Target, a bacterial four helix bundle protein: MNDLKDRTKKFALDVIRLCAQFPKSPEFQIITRQLMRSATSVAANYRAACRGKSKADFISKLSTVEEEADESLLWLEMLIELSQKAIPELRRLENEAQQLVAIMVSSKKTARGGDKGRP

Starting nanobody binder, numbered sequentially along the chain: QVQLQESGGGLVQPGGSLRLSCAASGFTVRGYLMSWVRQAPGEGREWVSSISADRRYTWYADSVKGRFTIARDNVKNTLYLLMDSLKSDDTAVYYCAKLTVDYEAGIGFYWGQGTQVTVSS

Folding the sequences together gives this model.
Amino acid sequence: MNDLKDRTKKFALDVIRLCAQFPKSPEFQIITRQLMRSATSVAANYRAACRGKSKADFISKLSTVEEEADESLLWLEMLIELSQKAIPELRRLENEAQQLVAIMVSSKKTARGGDKGRP
Amino acid sequence: QVQLQESGGGLVQPGGSLRLSCAASGFTVRGYLMSWVRQAPGEGREWVSSISADRRYTWYADSVKGRFTIARDNVKNTLYLLMDSLKSDDTAVYYCAKLTVDYEAGIGFYWGQGTQVTVSS
Repeated sequence: MNDLKDRTKKFALDVIRLCAQFPKSPEFQIITRQLMRSATSVAANYRAACRGKSKADFISKLSTVEEEADESLLWLEMLIELSQKAIPELRRLENEAQQLVAIMVSSKKTARGGDKGRP
Repeated sequence: QVQLQESGGGLVQPGGSLRLSCAASGFTVRGYLMSWVRQAPGEGREWVSSISADRRYTWYADSVKGRFTIARDNVKNTLYLLMDSLKSDDTAVYYCAKLTVDYEAGIGFYWGQGTQVTVSS
């Protein structure tokens, strides 16, 4: 099974690399700065969730990851709308942020004791 | 035991259609995020589509958006991928995936055995 720690770290790094490609005008600088903060927070908070001491702590930290992933999604959507041309990497990272939100929502439900079909 | 059994793959001409099935056992699909992922020869795994536990949300990779449809039958405990307008780039082994969560081990996915889709050159 794939380790989500690596996936969230890759997401954050890919966002940082993407953000370096935008113009230095104020509207892009504000949004890319916010995006880099939220994307790196996704990776950091997921890593912290993996070091949690209890189910309740794990769920609490996943909520933070969800919020930061959703915030990242917002900034990516704004960059898509502000960009005058299609940027495949931007769309890919938007899709990845959407997936990370879905994963966090579903994981919290599972951690709280979903159906007895667990492993 | 959790098991995922993909079927419905095969050889198809460009522009053709296929319906992939993923029969699940050992858990109830209605409680989990379910996904399709594919792997072309010599490539890493590529996410294709996901459907939320409550079926309210579906997501698609840009490469398949408008052509593929993810669906789920909670009574049959089965996940589907309807593929239309197939292209040679869609040639891959297709896996369904179930979200796994363990607050000590973290979040991951279990994959099925896969089903081969080949779009003729």

All structures and effects on binding described here are computed predictions, not measurements.

Problem 1. Is the V101→W + D102→L + G108→V variant predicted to bind less or more avidly than the starting design, our first baseline?

Solution. Far less avidly. In the baseline, CDR3 residue V101 nestles against target F58, S107, T110 and A111, while the binder's D102 and G108 only graze the surface. Tryptophan may be too bulky for the valine's place, but the variant has no reliable pose, and any of the three mutations could be responsible.

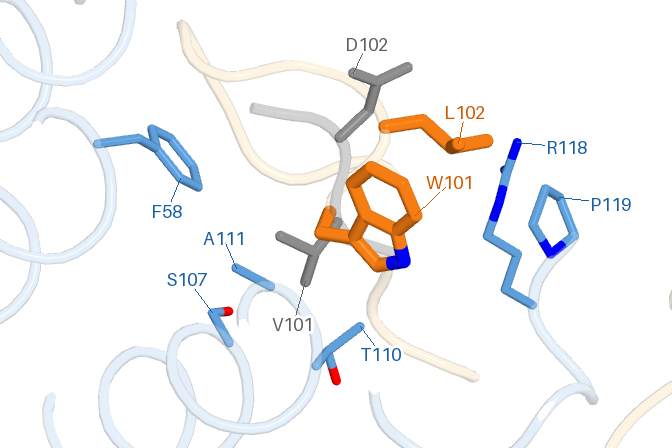
V101→W and D102→L laid onto the baseline pose near target F58, S107, T110 and A111, with old side chains gray, new ones orange and target residues blue. Dashes in these pictures mark polar contacts in a single prediction; some don't hold up in repeat predictions, and the text doesn't count them.

Problem 2. What is the predicted net effect on binding of Y32→H + K98→P + Y110→V?

Solution. A net loss. Binder Y32, in CDR1, rests on target T110, whereas CDR3 residues K98 and Y110 make no lasting contact. The variant cannot be placed with confidence. Proline might distort the base of CDR3, but its effect is not separated from the others.

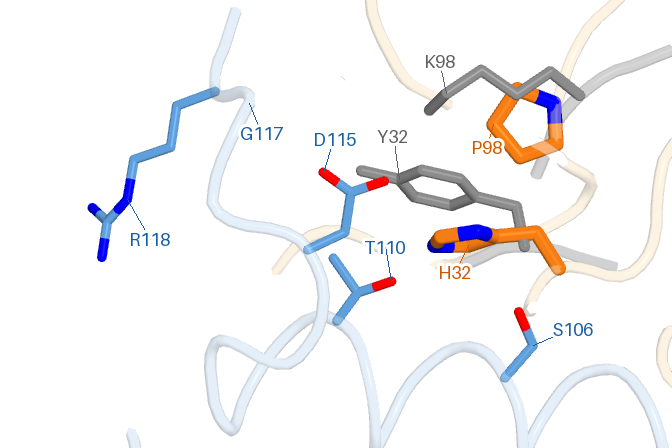
Y32→H and K98→P, with target S106, T110 and D115.

Problem 3. What does V101→I + D102→G + G108→L do to predicted affinity?

Solution. It reduces it. Isoleucine adds a carbon where the binder's valine already meets four target residues, and the other mutations add one glycine to CDR3 and remove another. Crowding or altered loop flexibility could explain the loss, though no dependable pose is available to tell.

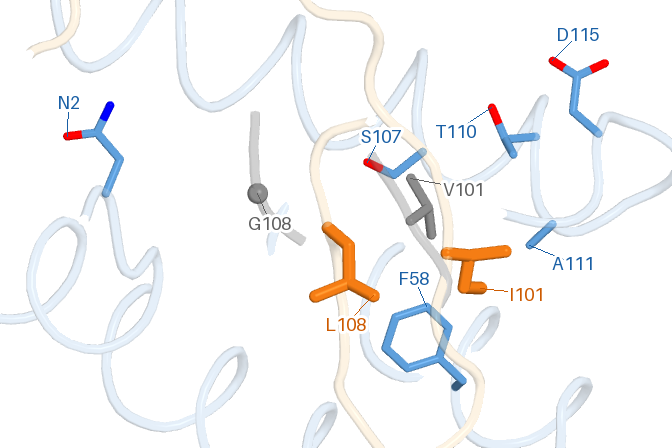
V101→I and G108→L, with target N2, F58, S107, T110 and A111.

Problem 4. If L33→K were the only difference from the baseline, would predicted binding remain the same?

Solution. No, it would decrease sharply. L33, in CDR1, lies against target A102 and I103, and the lysine variant finds no convincing pose. The likely reason is the cost of stripping water from a charged group to put it against this nonpolar patch.

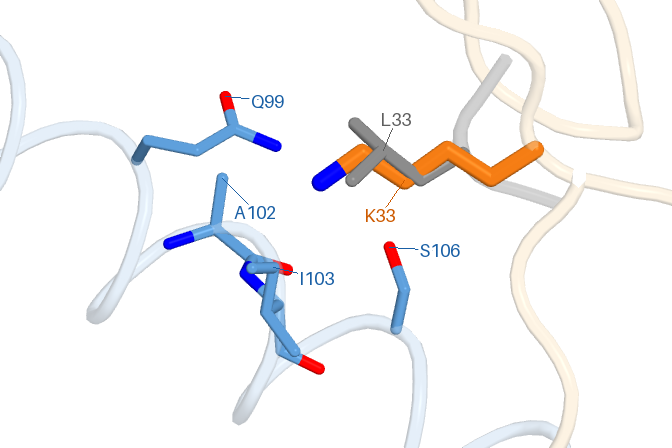
L33→K, with target Q99, A102, I103 and S106.

Problem 5. Say we put R30→K + Y32→A + I107→Y into the binder. Gain, loss, or no real change in predicted binding?

Solution. A large loss. CDR3 residue I107 sits among target L4, Y46, L62, I103, M104 and S107, with a backbone hydrogen bond to Y46. Tyrosine may not fit this largely hydrophobic pocket. In CDR1, alanine also removes the ring that touches target T110, while R30 has little contact to lose. The variant's pose is uncertain, as is each mutation's share.

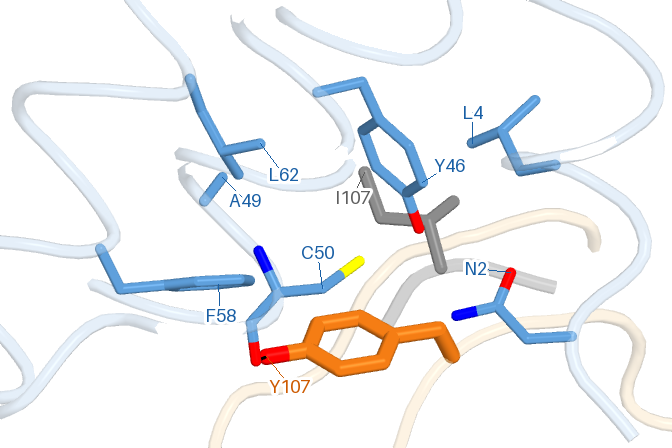
I107→Y, with target L4, Y46, F58 and L62.

Problem 6. Does L33→Y impair predicted binding?

Solution. No, it improves it, and this variant replaces the starting design as the baseline. Tyrosine keeps the leucine's packing against target A102 and I103, and adds a hydrogen bond to Q99 and a backbone hydrogen bond to S106. These gains apparently outweigh two lost contacts, binder T28 with target D115 and binder Y32 with target T110.

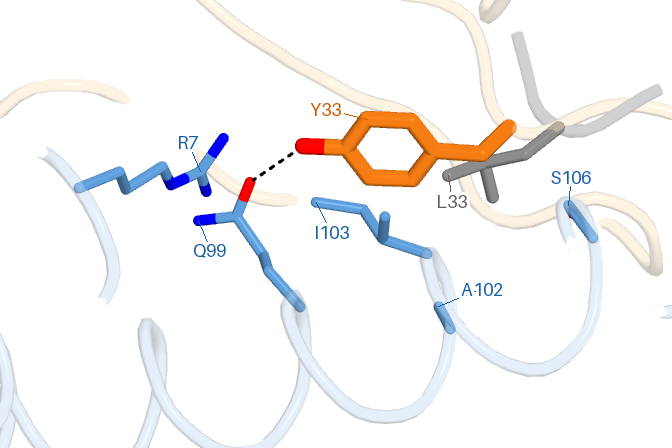
L33→Y, with target Q99, A102, I103 and S106.

Problem 7. Is the Y33→V + E104→M + A105→F variant expected to bind less or more avidly than the baseline?

Solution. Less avidly. Valine loses the tyrosine's hydrogen bonds and only brushes target A102 and S106. The new hydrophobic side chains in CDR3 offer little in return: M104 skims target C50 as the glutamate does, and F105 finds no stable partner. The loss cannot be assigned to one mutation.

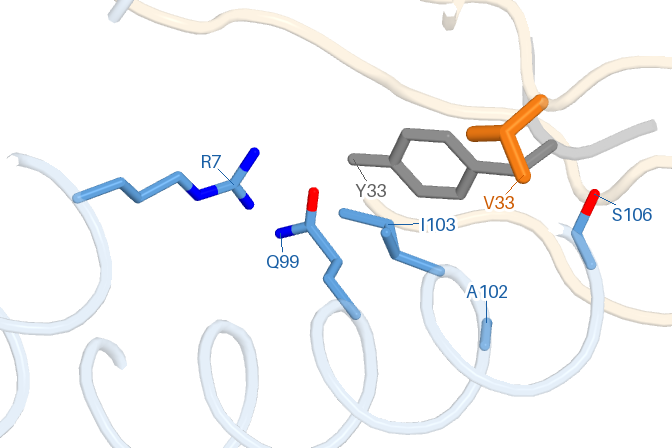
Y33→V, with target Q99, A102, I103 and S106.

Problem 8. What is the net effect on binding when the baseline receives L99→I?

Solution. A predicted net gain, so L99→I joins L33→Y in the baseline. At this CDR3 position, leucine contacts target I103, while isoleucine reaches both I103 and S107. The two side chains are equal in size, so branching closer to the backbone probably fits this face of the helix better.

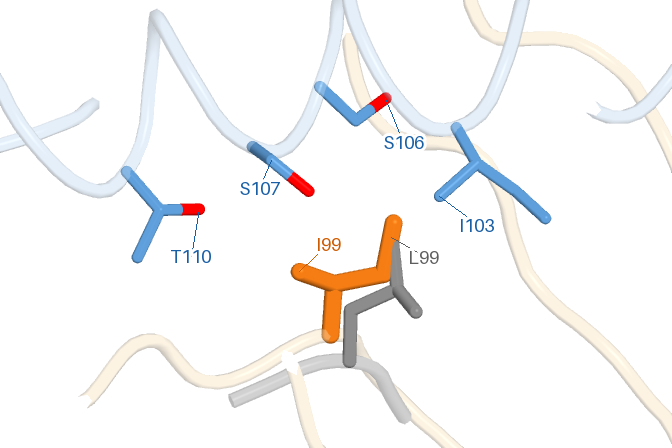
L99→I, with target I103, S106, S107 and T110.

Problem 9. What does R30→K do to predicted affinity?

Solution. It leaves it about the same, and the baseline stays. The CDR1 arginine scarcely reaches target K109, and lysine keeps the charge without making a lasting contact. This suggests that the other two mutations cause the loss in trial 5, although the baseline there differs.

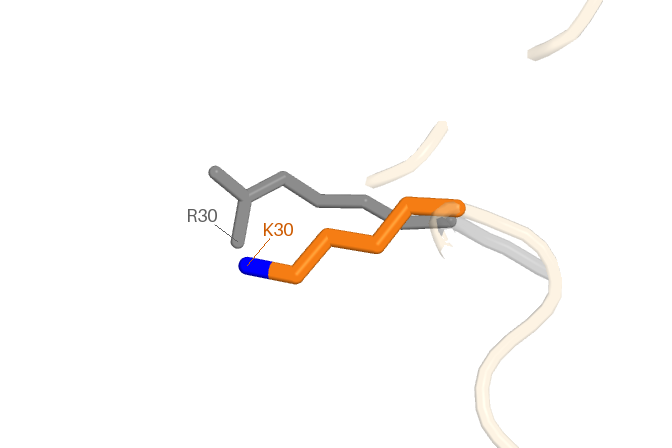
R30→K, with no target residue near enough to be drawn.

Problem 10. If Y33→F were the only difference from the baseline, would predicted binding remain the same?

Solution. No, it would decrease. Phenylalanine retains the packing with target A102 and I103 and the backbone hydrogen bond to S106, but has no hydroxyl to bond with Q99. Binder S50 bonds to that glutamine instead, and binder Y32 loses contact with target K109. With a ring at position 33, the hydroxyl appears to matter.

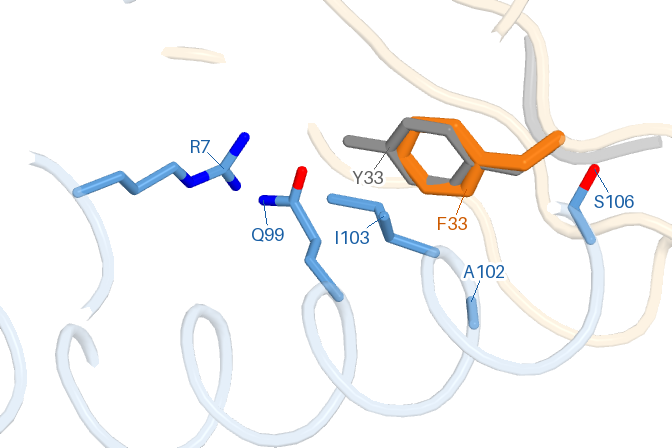
Y33→F, with target Q99, A102, I103 and S106.

Problem 11. Say we introduce Y57→F. Gain, loss, or no real change in predicted binding?

Solution. No real change, and the baseline keeps its tyrosine. Either ring at this CDR2 position leans on target Q98, so here the hydroxyl seems dispensable.

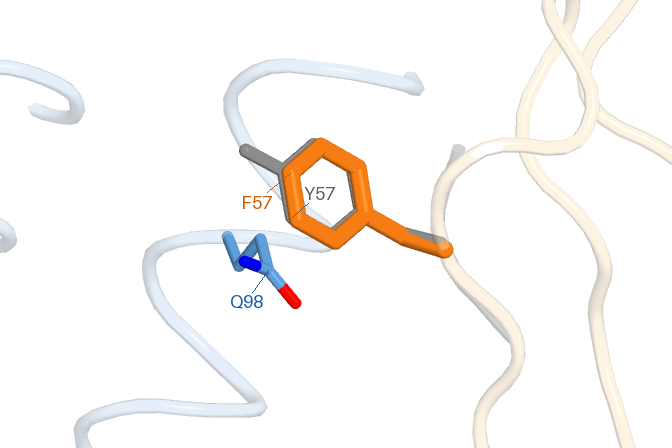
Y57→F, with target Q98.

Problem 12. Does G106→A impair predicted binding?

Solution. Yes, severely. G106, in CDR3, lightly touches target Y46, C50 and F58. Alanine holds none of these contacts, and neighboring binder I107 loses its packing against target I103. Glycine may allow a close approach or a backbone turn that even one added methyl group disrupts.

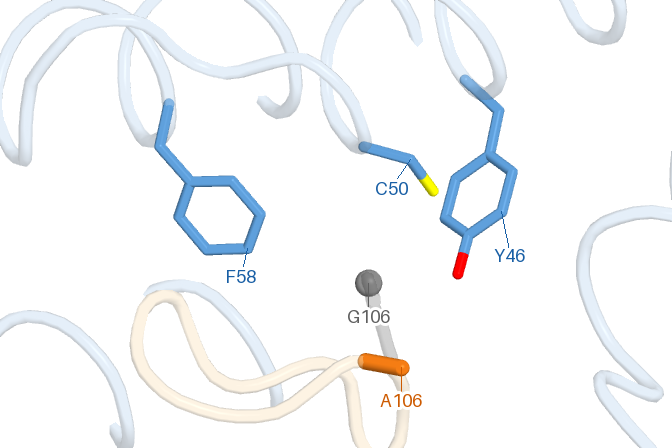
G106→A, with target Y46, C50 and F58.

Problem 13. Is the Y33→F + V101→L + Y103→L variant predicted to bind less or more avidly than the baseline?

Solution. Far less avidly. Binder position 33 loses its hydrogen bonds to target Q99 and S106. In CDR3, position 101 gives up target S107 and position 103 gives up target K55. The pose shifts, and binder Y32, Y57 and I99 also shed contacts. Since Y33→F alone costs less, the two leucines together probably add to the damage.

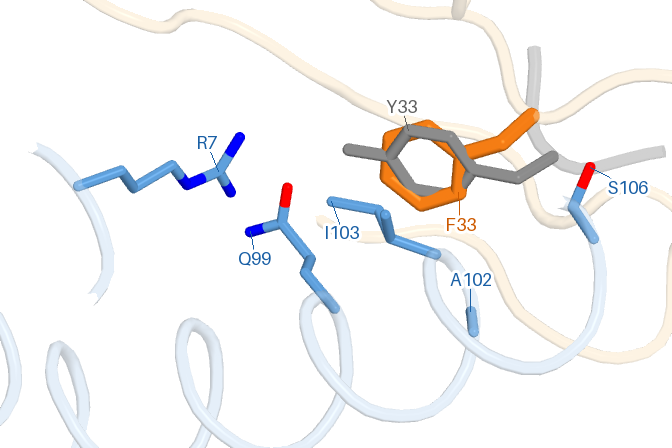
Y33→F, with target R7, Q99, A102, I103 and S106.

Problem 14. What is the predicted net effect on binding of Y57→M?

Solution. Essentially none, so the baseline is unchanged. Methionine lies against target Q98 just as tyrosine does, which suggests that this CDR2 contact does not require an aromatic ring.

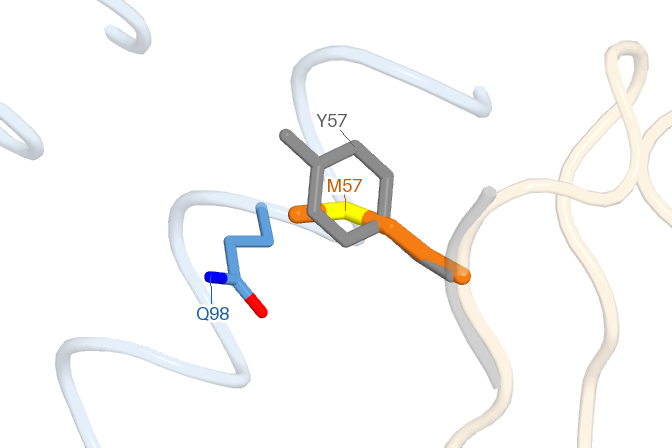
Y57→M, with target Q98.

Problem 15. What does F27→Q + Y33→A + A53→S do to predicted affinity?

Solution. It raises it, and all three mutations enter the baseline. Their own contacts do not explain why. In CDR1, Q27 loses a faint contact with target D115, and A33 trades the tyrosine's bonds and packing for a light touch on target S106 and T110. In CDR2, position 53 grazes target K109 instead of S106.

The pose shifts, however. Binder G31 and W47 gain backbone hydrogen bonds to target T110 and N95, respectively, and binder Y32 moves from target K109 to T110. Binder Y57 and W59 let go of target Q98 and N95. A smaller residue 33 may permit this reseating, but no trial isolates it.

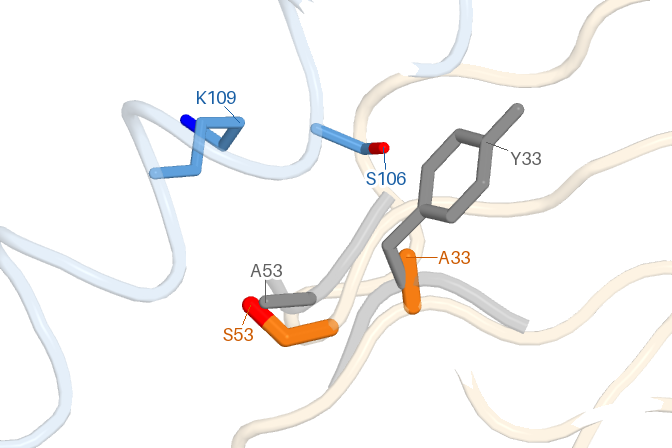
Y33→A and A53→S near target S106 and K109, with the old binder laid onto the new pose.

Problem 16. If I99→Q + G106→I + F109→V were the only differences from the baseline, would predicted binding remain the same?

Solution. No, it would fall steeply. In the baseline's CDR3, I99 brushes target I103, S106 and S107, G106 skims target Y46, C50 and F58, and F109 presses on target I103. The variant has no trustworthy pose. Losing the glycine is suspect given trial 12, but a polar residue 99 and a smaller residue 109 may contribute.

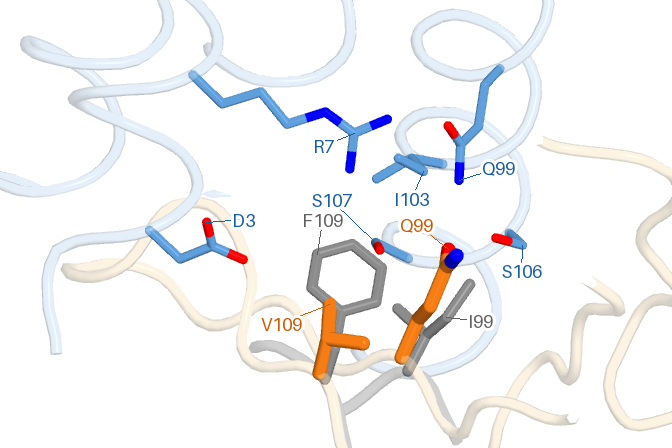
I99→Q and F109→V laid onto the baseline pose, with target Q99, I103, S106 and S107.

Problem 17. Say we build in G31→R + W59→N + I107→V. Gain, loss, or no real change in predicted binding?

Solution. Loss. In CDR1, R31 preserves the backbone hydrogen bond to target T110. In CDR2, W59 covers target A102, V105 and S106, whereas asparagine hardly reaches A102. In CDR3, V107 keeps the backbone bond to target Y46 but packs only against L4. Other contacts also rearrange, but reduced hydrophobic packing at these two sites is a plausible cause.

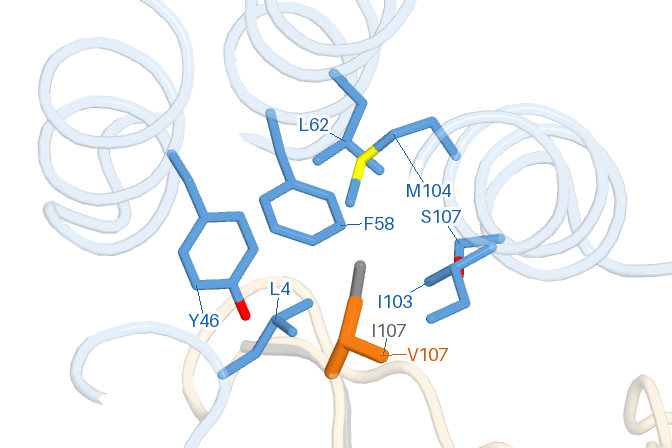
I107→V, with target L4, Y46, L62, I103, M104 and S107.

The best design overall comes from trial 15: QVQLQESGGGLVQPGGSLRLSCAASGQTVRGYAMSWVRQAPGEGREWVSSISSDRRYTWYADSVKGRFTIARDNVKNTLYLLMDSLKSDDTAVYYCAKITVDYEAGIGFYWGQGTQVTVSS

It differs from the start by F27→Q + L33→A + A53→S + L99→I and is predicted to bind far better, with a confidently modelled interface.

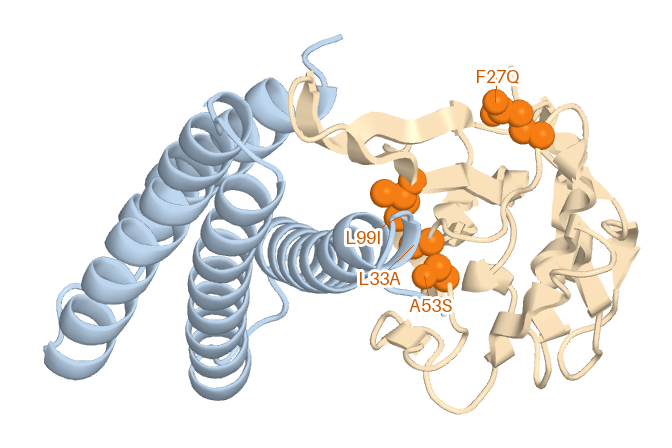
The final complex, with the target pale blue, the binder pale orange and side chains that differ from the start as orange spheres.

The predictions favor a binder whose CDR3 fits closely against the target's hydrophobic surface. Isoleucine at 107 fills the pocket lined by target L4, Y46, L62, I103 and M104, with glycine beside it at 106. Valine at 101 and tyrosine at 103 meet target F58, phenylalanine at 109 covers target I103, and isoleucine is preferred to leucine at 99. Outside CDR3, binder W59 supplies a broad packing surface, G31 and W47 supply backbone hydrogen bonds, and D54 forms a salt bridge with target K109.

Binder position 33 depends on its context: tyrosine outperforms leucine and phenylalanine, yet alanine, accompanied by Q27 and S53 in a shifted pose, does better still. Positions 30 and 57 tolerate the single mutations tried before that shift. The predictions argue most directly against lysine at 33 and against replacing the glycine at 106. From combined mutations only, they also discourage enlarging residue 101, resizing 107, or giving up the aromatic side chains at 59, 103 and 109.